Sequence changes in a minibinder against a Ruminococcus acetyltransferase

The target was [ribosomal protein bS18]-alanine N-acetyltransferase from Ruminococcus.

Target sequence: MLTIVKMNEENVEQAAQVAAQCLREAWSVETCRKQLTNPNDTTLVAFESDKAVGFLSCWCIAGEAEINNVCVLPDHRRKGIAKAMFDKLAELLPDAQSWVLEVRESNTAAIALYESLGFSPAGVRRNFYEDPTENAVIMVK

Starting binder sequence: MYEFITTWTERQKRGDTQLFVLVEQARVDNPGLEITVEVESLDDGSAIVIIEANNEEILEKVADEVYEIMEEYN

Here is the predicted structure of the unmutated complex.
């Protein structure tokens, strides 16, 4: 059973664990805990039953939502978990007027997902990613 | 195609989310507009911002808004 919840004191360690498994520069548990008191932060954790399998962090200031991190554990991809996290986020941020994220130019699967969610390519940050060096496509909704 | 090029300091780079939103809004507001924006970070922490558009008048308005972002993060 899939549930999408806000990160909180009860799940913050599991959230950090998921982030560490699929993000290069994942937040530590301490950093995740610090975000619990940030009024601009909305961070979501996806659970299949009692297992955390997805993480989405977002900062929203003055109606502009910036998606900082999106990850789903490899064994749980292509089950609509990312879409479910975005749907929950939109429910929690009804006043967001624009949405922004960046993605590796070569990550055609993620780009296709974001396009299906209503994002469009808006511009490029050249050589933004390292190891390997690659442009970031900036997508806006 | 018309071009607008400027250099952003490290502080001004903090406004680049507003830049991408600004350009997307210009596309939405102006059917038929072709506009692209690229940002390239330099080794000294600054960035080059390059905006190209098929309409000079709209590009000038966009450039004015870019300067406002630059002032906000000055």
């Amino acid at each position: 059973m899939l549930t999408i919840v806000k990160m909180n004191e009860e799940n913050v360690e599991q959230a950090a664990q998921v982030a560490a498994q699929c993000l290069r520069e994942a937040w530590s548990v301490e950093t995740c805990r610090k975000q619990l008191t940030n009024p601009n932060d909305t961070t979501l954790v996806a659970f299949e039953s009692d297992k955390a399998v997805g993480f989405l962090s977002c900062w929203c200031i003055a109606g502009e939502a910036e998606i900082n991190n999106v990850c789903v554990l490899p064994d749980h991809r292509r089950k609509g978990i990312a879409k479910a996290m975005f749907d929950k986020l939109a429910e929690l941020l009804p006043d967001a007027q624009s949405w922004v994220l960046e993605v590796r130019e070569s990550n055609t699967a993620a780009i296709a997902l974001y396009e299906s969610l209503g994002f469009s390519p808006a511009g490029v940050r050249r050589n933004f990613y390292e190891d390997p060096t690659e442009n970031a496509v900036i997508m806006v909704k | 195609m018309y071009e607008f090029i400027t250099t952003w300091t490290e502080r001004q780079k903090r406004g680049d989310t507003q830049l991408f939103v600004l350009v997307e809004q210009a596309r939405v507001d102006n059917p038929g507009l072709e506009i692209t924006v690229e940002v390239e970070s330099l080794d000294d922490g600054s960035a080059i911002v390059i905006i190209e558009a098929n309409n000079e008048e709209i590009l000038e308005k966009v450039a004015d808004e870019v300067y406002e972002i630059m002032e906000e993060y000055n």

Every structure and outcome here reflects a computational prediction of the interface, not a laboratory measurement.

In trial 1, the predicted effect of F20I/E24F on binding was a large decrease. In the binder's first helix, F20 had rested against target G123, V124, R125 and I138, and E24 against target V140. The variant could not be placed reliably on the target, so the starting design remained the current lead.

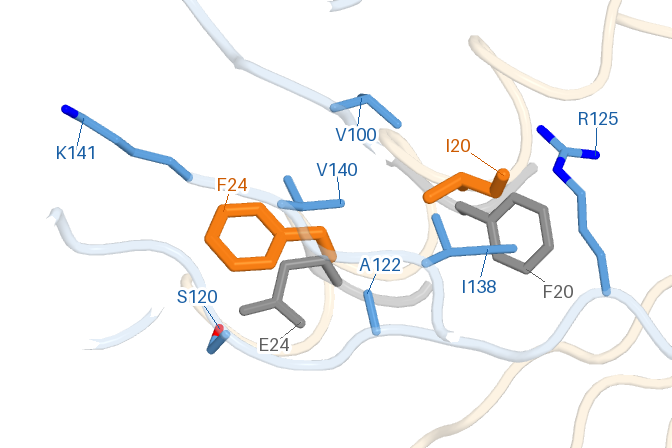
F20I/E24F near target I138 and V140, with old side chains gray, new ones orange and target residues blue. In every panel, a dashed line is a polar contact in that particular model; the description keeps to bonds found in a majority of the models.

In trial 2, T17I/V39I yielded a binder predicted to match the current lead. The more hydrophobic I17, in the first helix, still touched target V100 and also reached E64. Binder position 39, in the second strand, kept its backbone hydrogen bonds to target V124 and R126. Neither change was kept.

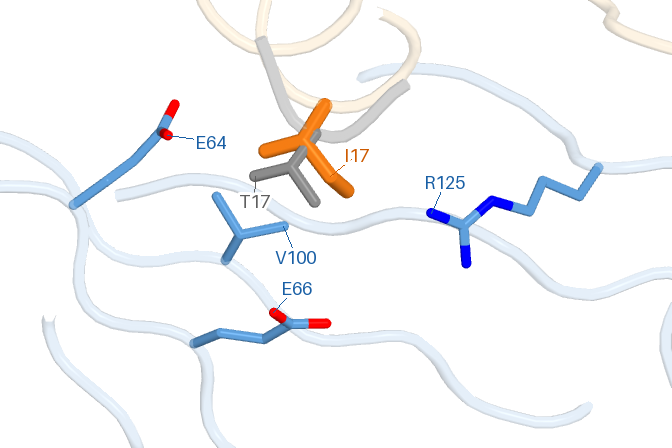
T17I near target E64 and V100.

In trial 3, D16Q/F20I was computed to be strongly unfavorable. It removed the first-helix charge that had formed a salt bridge with target R125, along with the ring that lay against that arginine. No dependable binding arrangement emerged. The shared F20I was a plausible cause here and in trial 1, although it was not tested alone.

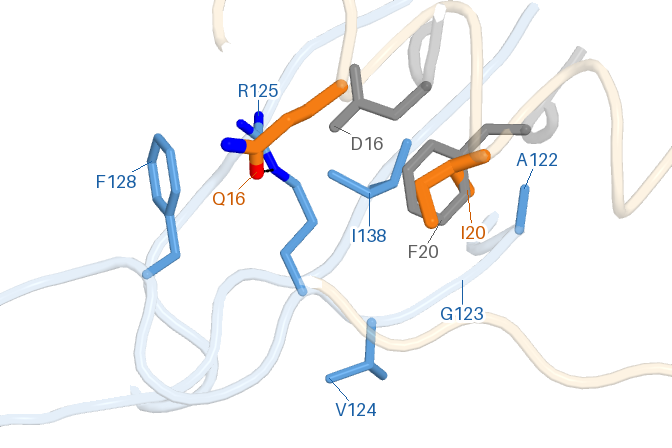
D16Q/F20I near target R125 and I138.

In trial 4, the modelled effect of T17I/E24H was an increase in binding. Binder I17 stayed against target V100, while H24 preserved the contact with target V140 and added a hydrogen bond to S120. That bond may have helped, but neither change was isolated. The pair became part of the current lead.

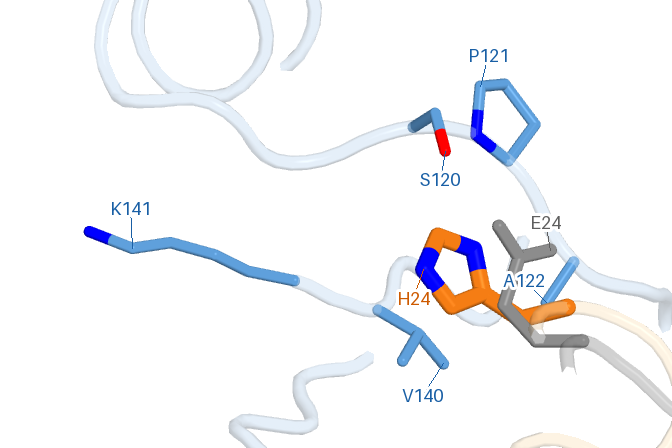
E24H near target S120 and V140.

In trial 5, I17V/F20M gave a binder of about the same predicted strength and was set aside. Binder V17 still met target V100. M20 covered target A122, G123, V124 and I138 as F20 had, but missed R125. Flexible, nonpolar methionine apparently could fill much of the ring's space.

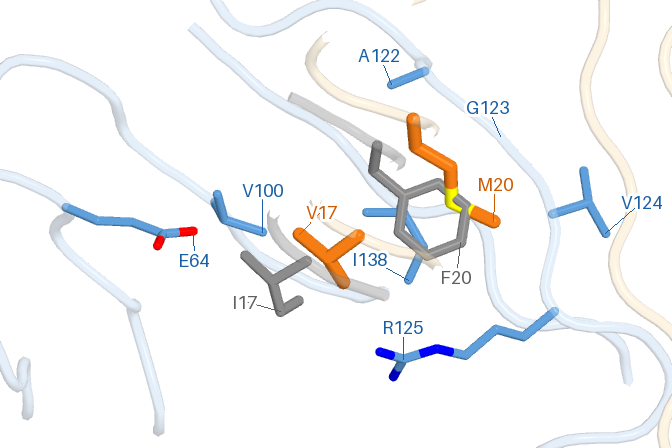
I17V/F20M near target V100, R125 and I138.

In trial 6, R27M/V37L was predicted to be favorable and was carried forward. In the first helix, binder R27 had hydrogen-bonded to the backbone of target P121 and A122, whereas M27 only grazed them. In the second strand, L37 kept the backbone bond to target V124, and E38 lost contact with target R126. These contacts did not explain the gain.

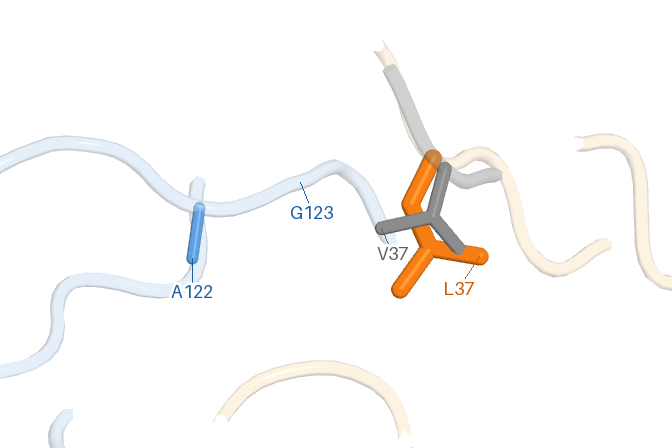
V37L near target A122 and G123.

In trial 7, the computed result of F20Y/H24R was a large drop in binding. It added a hydroxyl to the ring that had lain on target A122 through R125 and I138, and put a long, charged side chain where histidine had bonded to target S120. The variant had no reliable placement, and either change could have been responsible.

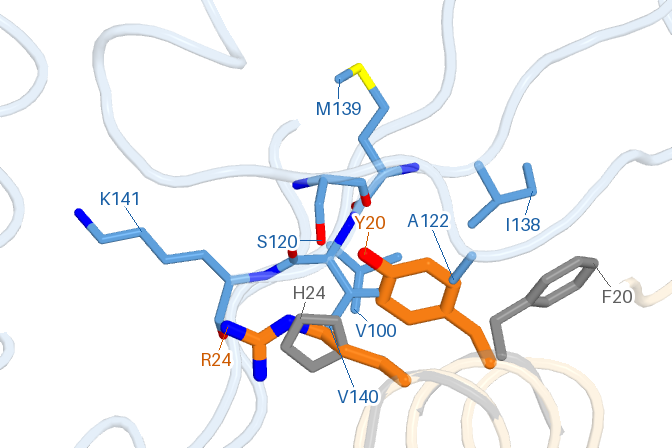
F20Y/H24R laid onto the earlier design's pose, near target S120, I138 and V140.

In trial 8, I5K/W8M yielded a binder predicted to be tighter, which became the current lead. Neither position, both in the binder's first strand, touched the target consistently before or after. Elsewhere, binder M27 settled against target A122, and binder E38 against target V124 and R126. The benefit was presumably indirect, perhaps through an adjustment of the fold.

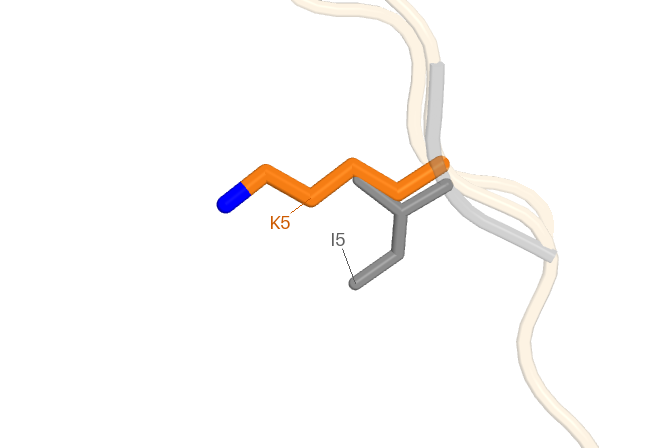
I5K, with no target residue close enough to be drawn.

In trial 9, V39I/S41G had essentially no predicted effect and was not retained. Binder I39 kept the backbone bonds to target V124 and R126, which do not involve its side chain. Position 41, further along the second strand, made no lasting target contact as either residue. Binder E38 lost contact with target V124 at no apparent cost.

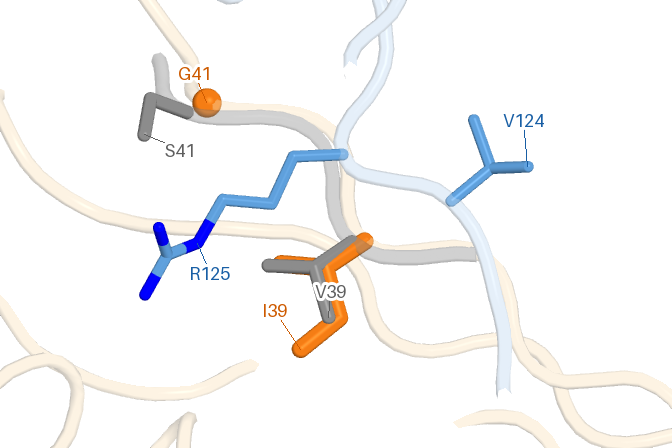
V39I/S41G near target V124 and R125.

In trial 10, the modelled effect of S41G/I50V on binding was negligible, and the current lead stood. Neither binder position 41 nor position 50, in the third strand, engaged the target steadily before or after. Binder E38 again came away from target V124.

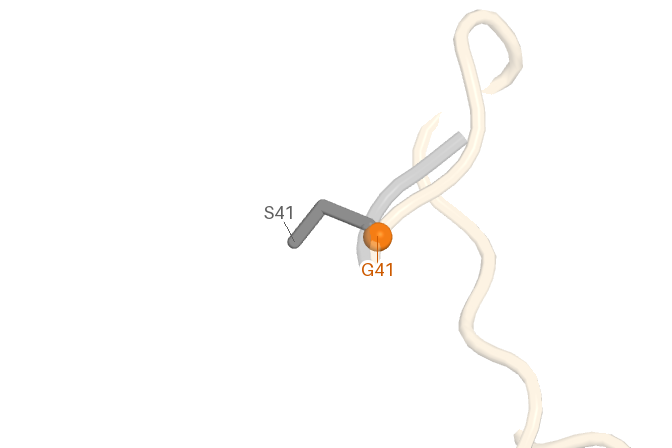
S41G, with no target residue close enough to be drawn.

In trial 11, V21K/L37M produced a binder expected to be about as tight as the current lead. In the first helix, V21 had leaned on target S98; K21 hydrogen-bonded to it, formed a salt bridge with target E64 and touched V100. Binder M37 added a backbone bond to target A122, and binder Q18 bonded to E64, but binder H24 lost its bond to target S120. That loss, or the cost of stripping water from polar groups, may have offset the additions, and the pair was dropped.

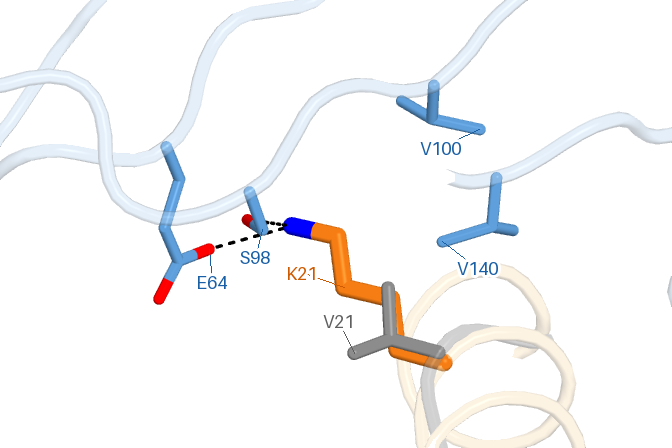
V21K near target E64, S98 and V100.

In trial 12, F20Y/L37F was predicted to be strongly unfavorable. Binder Y20 lost the contact F20 had made with target V124, while F37 kept its backbone bond and added contact with target G123. Binder M27 and E38 came off target A122 and V124, respectively. The added bulk may have hindered close seating against the target strand.

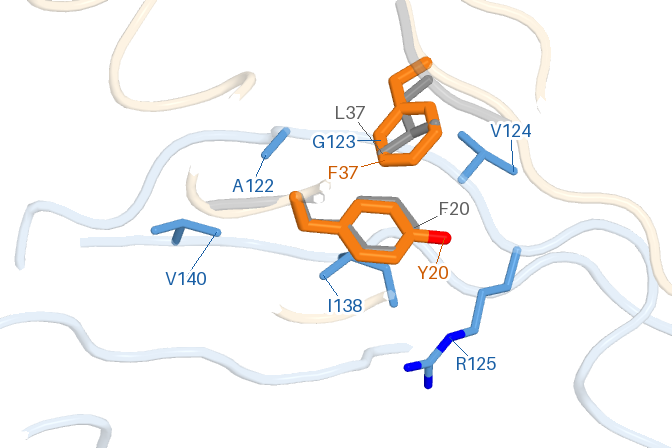
F20Y/L37F near target G123, V124 and I138.

In trial 13, the computed effect of L37Y/E38A was a large decrease in binding. Binder Y37 met target G123, as F37 had, and the short A38 scarcely reached target V124 and R126. Binder F20 lost target A122 and H24 lost its bond to target S120, although binder E40 gained a salt bridge to R126. Crowding at position 37, lost packing at 38 or both could have contributed.

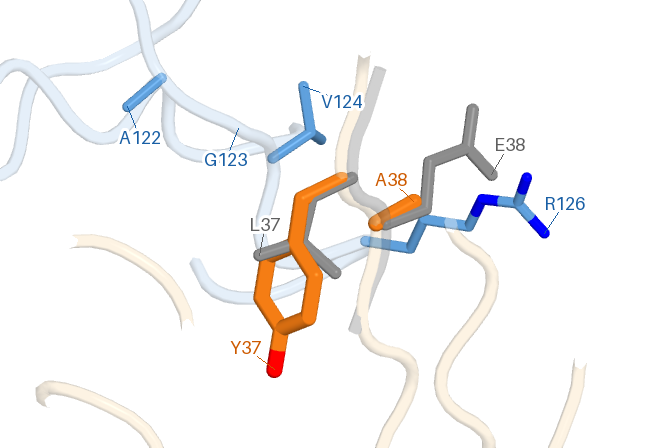
L37Y/E38A near target G123, V124 and R126.

In trial 14, F20I/E40W yielded a binder predicted to be far looser. Binder I20 touched target V100 and I138 but gave up the whole stretch from A122 to R125. In the second strand, W40 lay against target R126, as E40 had. Short, branched isoleucine seemed unable to span the ring's surface, consistent with trials 1 and 3, though a cost from W40 could not be excluded.

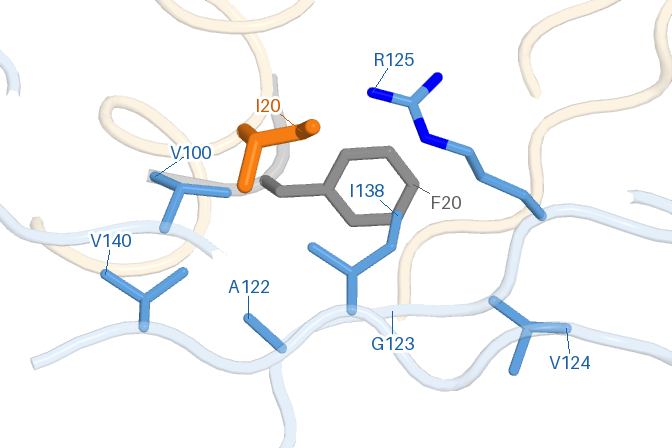
F20I near target V100, R125 and I138.

In trial 15, H24R/V39I was modelled as unfavorable. Binder R24 touched target S120 and V140 without histidine's hydrogen bond, and I39 kept its backbone bonds. Binder M27 and E38 lost target A122 and V124, respectively. Since V39I had been tolerated in trials 2 and 9, arginine was the likelier cause, perhaps through a poorer fit.

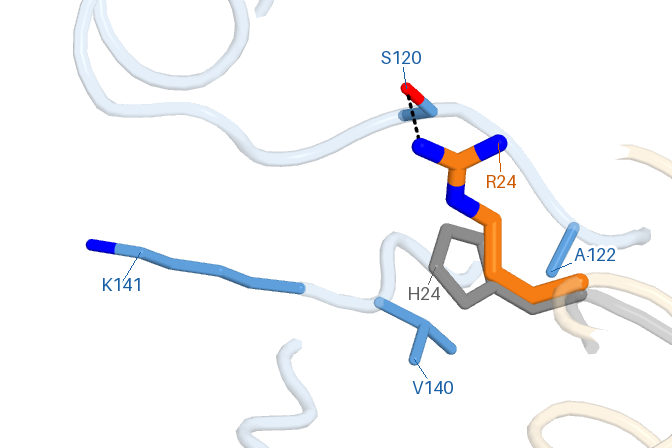
H24R near target S120 and V140.

In trial 16, the predicted shift in binding for V21K/L37A was negligible, and it was not adopted. Binder K21 again bonded to target E64 and S98, A37 added a backbone bond to target A122, and H24 again lost its bond to target S120. Strand pairing apparently did not require a large side chain at binder position 37.

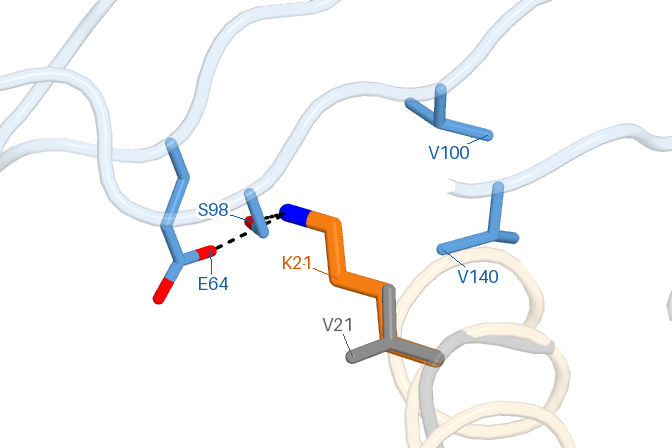
V21K near target E64 and S98.

In trial 17, F20R/E38R gave a binder predicted to be much weaker. Binder F20 had lain against target R125 and its neighbors, and E38 against target V124 and R126, so both changes brought positive charge toward target arginines. Repulsion and lost nonpolar packing were plausible causes, but the modelled complex was too uncertain to show them.

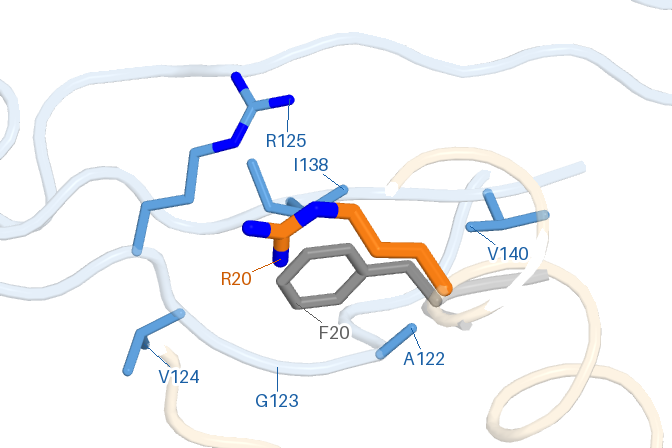
F20R laid onto the earlier design's pose, near target R125 and I138.

The best design overall came from trial 8. It carried I5K/W8M/T17I/E24H/R27M/V37L, had a confidently modelled interface and was predicted to bind far better than the start.

Final binder sequence: MYEFKTTMTERQKRGDIQLFVLVHQAMVDNPGLEITLEVESLDDGSAIVIIEANNEEILEKVADEVYEIMEEYN

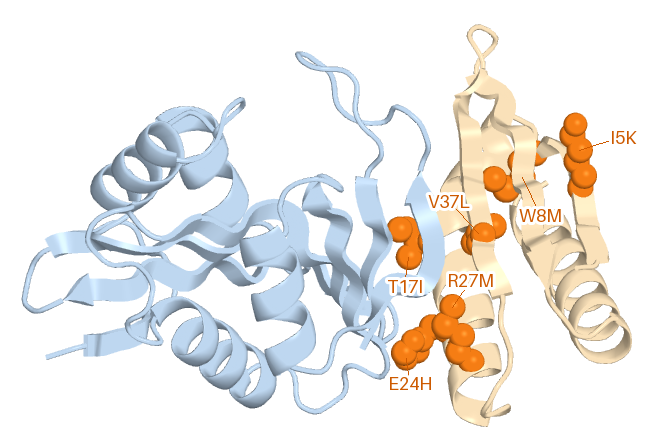
The final complex, with the target pale blue, the binder pale orange and side chains that differ from the start as orange spheres.

The predictions favored a binder that paired its second strand with target V124 and R126, through the backbone at positions 37 and 39, and laid its first helix on the adjoining sheet. Binder position 20 appeared central and suited a nonpolar side chain able to reach both I138 and the strand around G123 on the target. Phenylalanine or methionine served, whereas every variant with isoleucine, tyrosine or arginine there fared far worse, always alongside another change. Around it, the favored helix offered acidic D16 to target R125, aliphatic I17 or V17 to target V100, hydrogen-bonding H24 to target S120 and V140, and nonpolar M27 to target A122.

On the binder strand, the predictions accepted leucine, methionine or alanine at 37 and valine or isoleucine at 39, with the long, acidic E38 and E40 beside target R126. They disfavored variants with an aromatic ring at 37, arginine at 24, or alanine or arginine at 38. Variants that gained polar bonds through lysine at binder position 21 did no better than those with valine against target S98, while K5 and M8 together improved predicted binding with no consistent target contact of their own.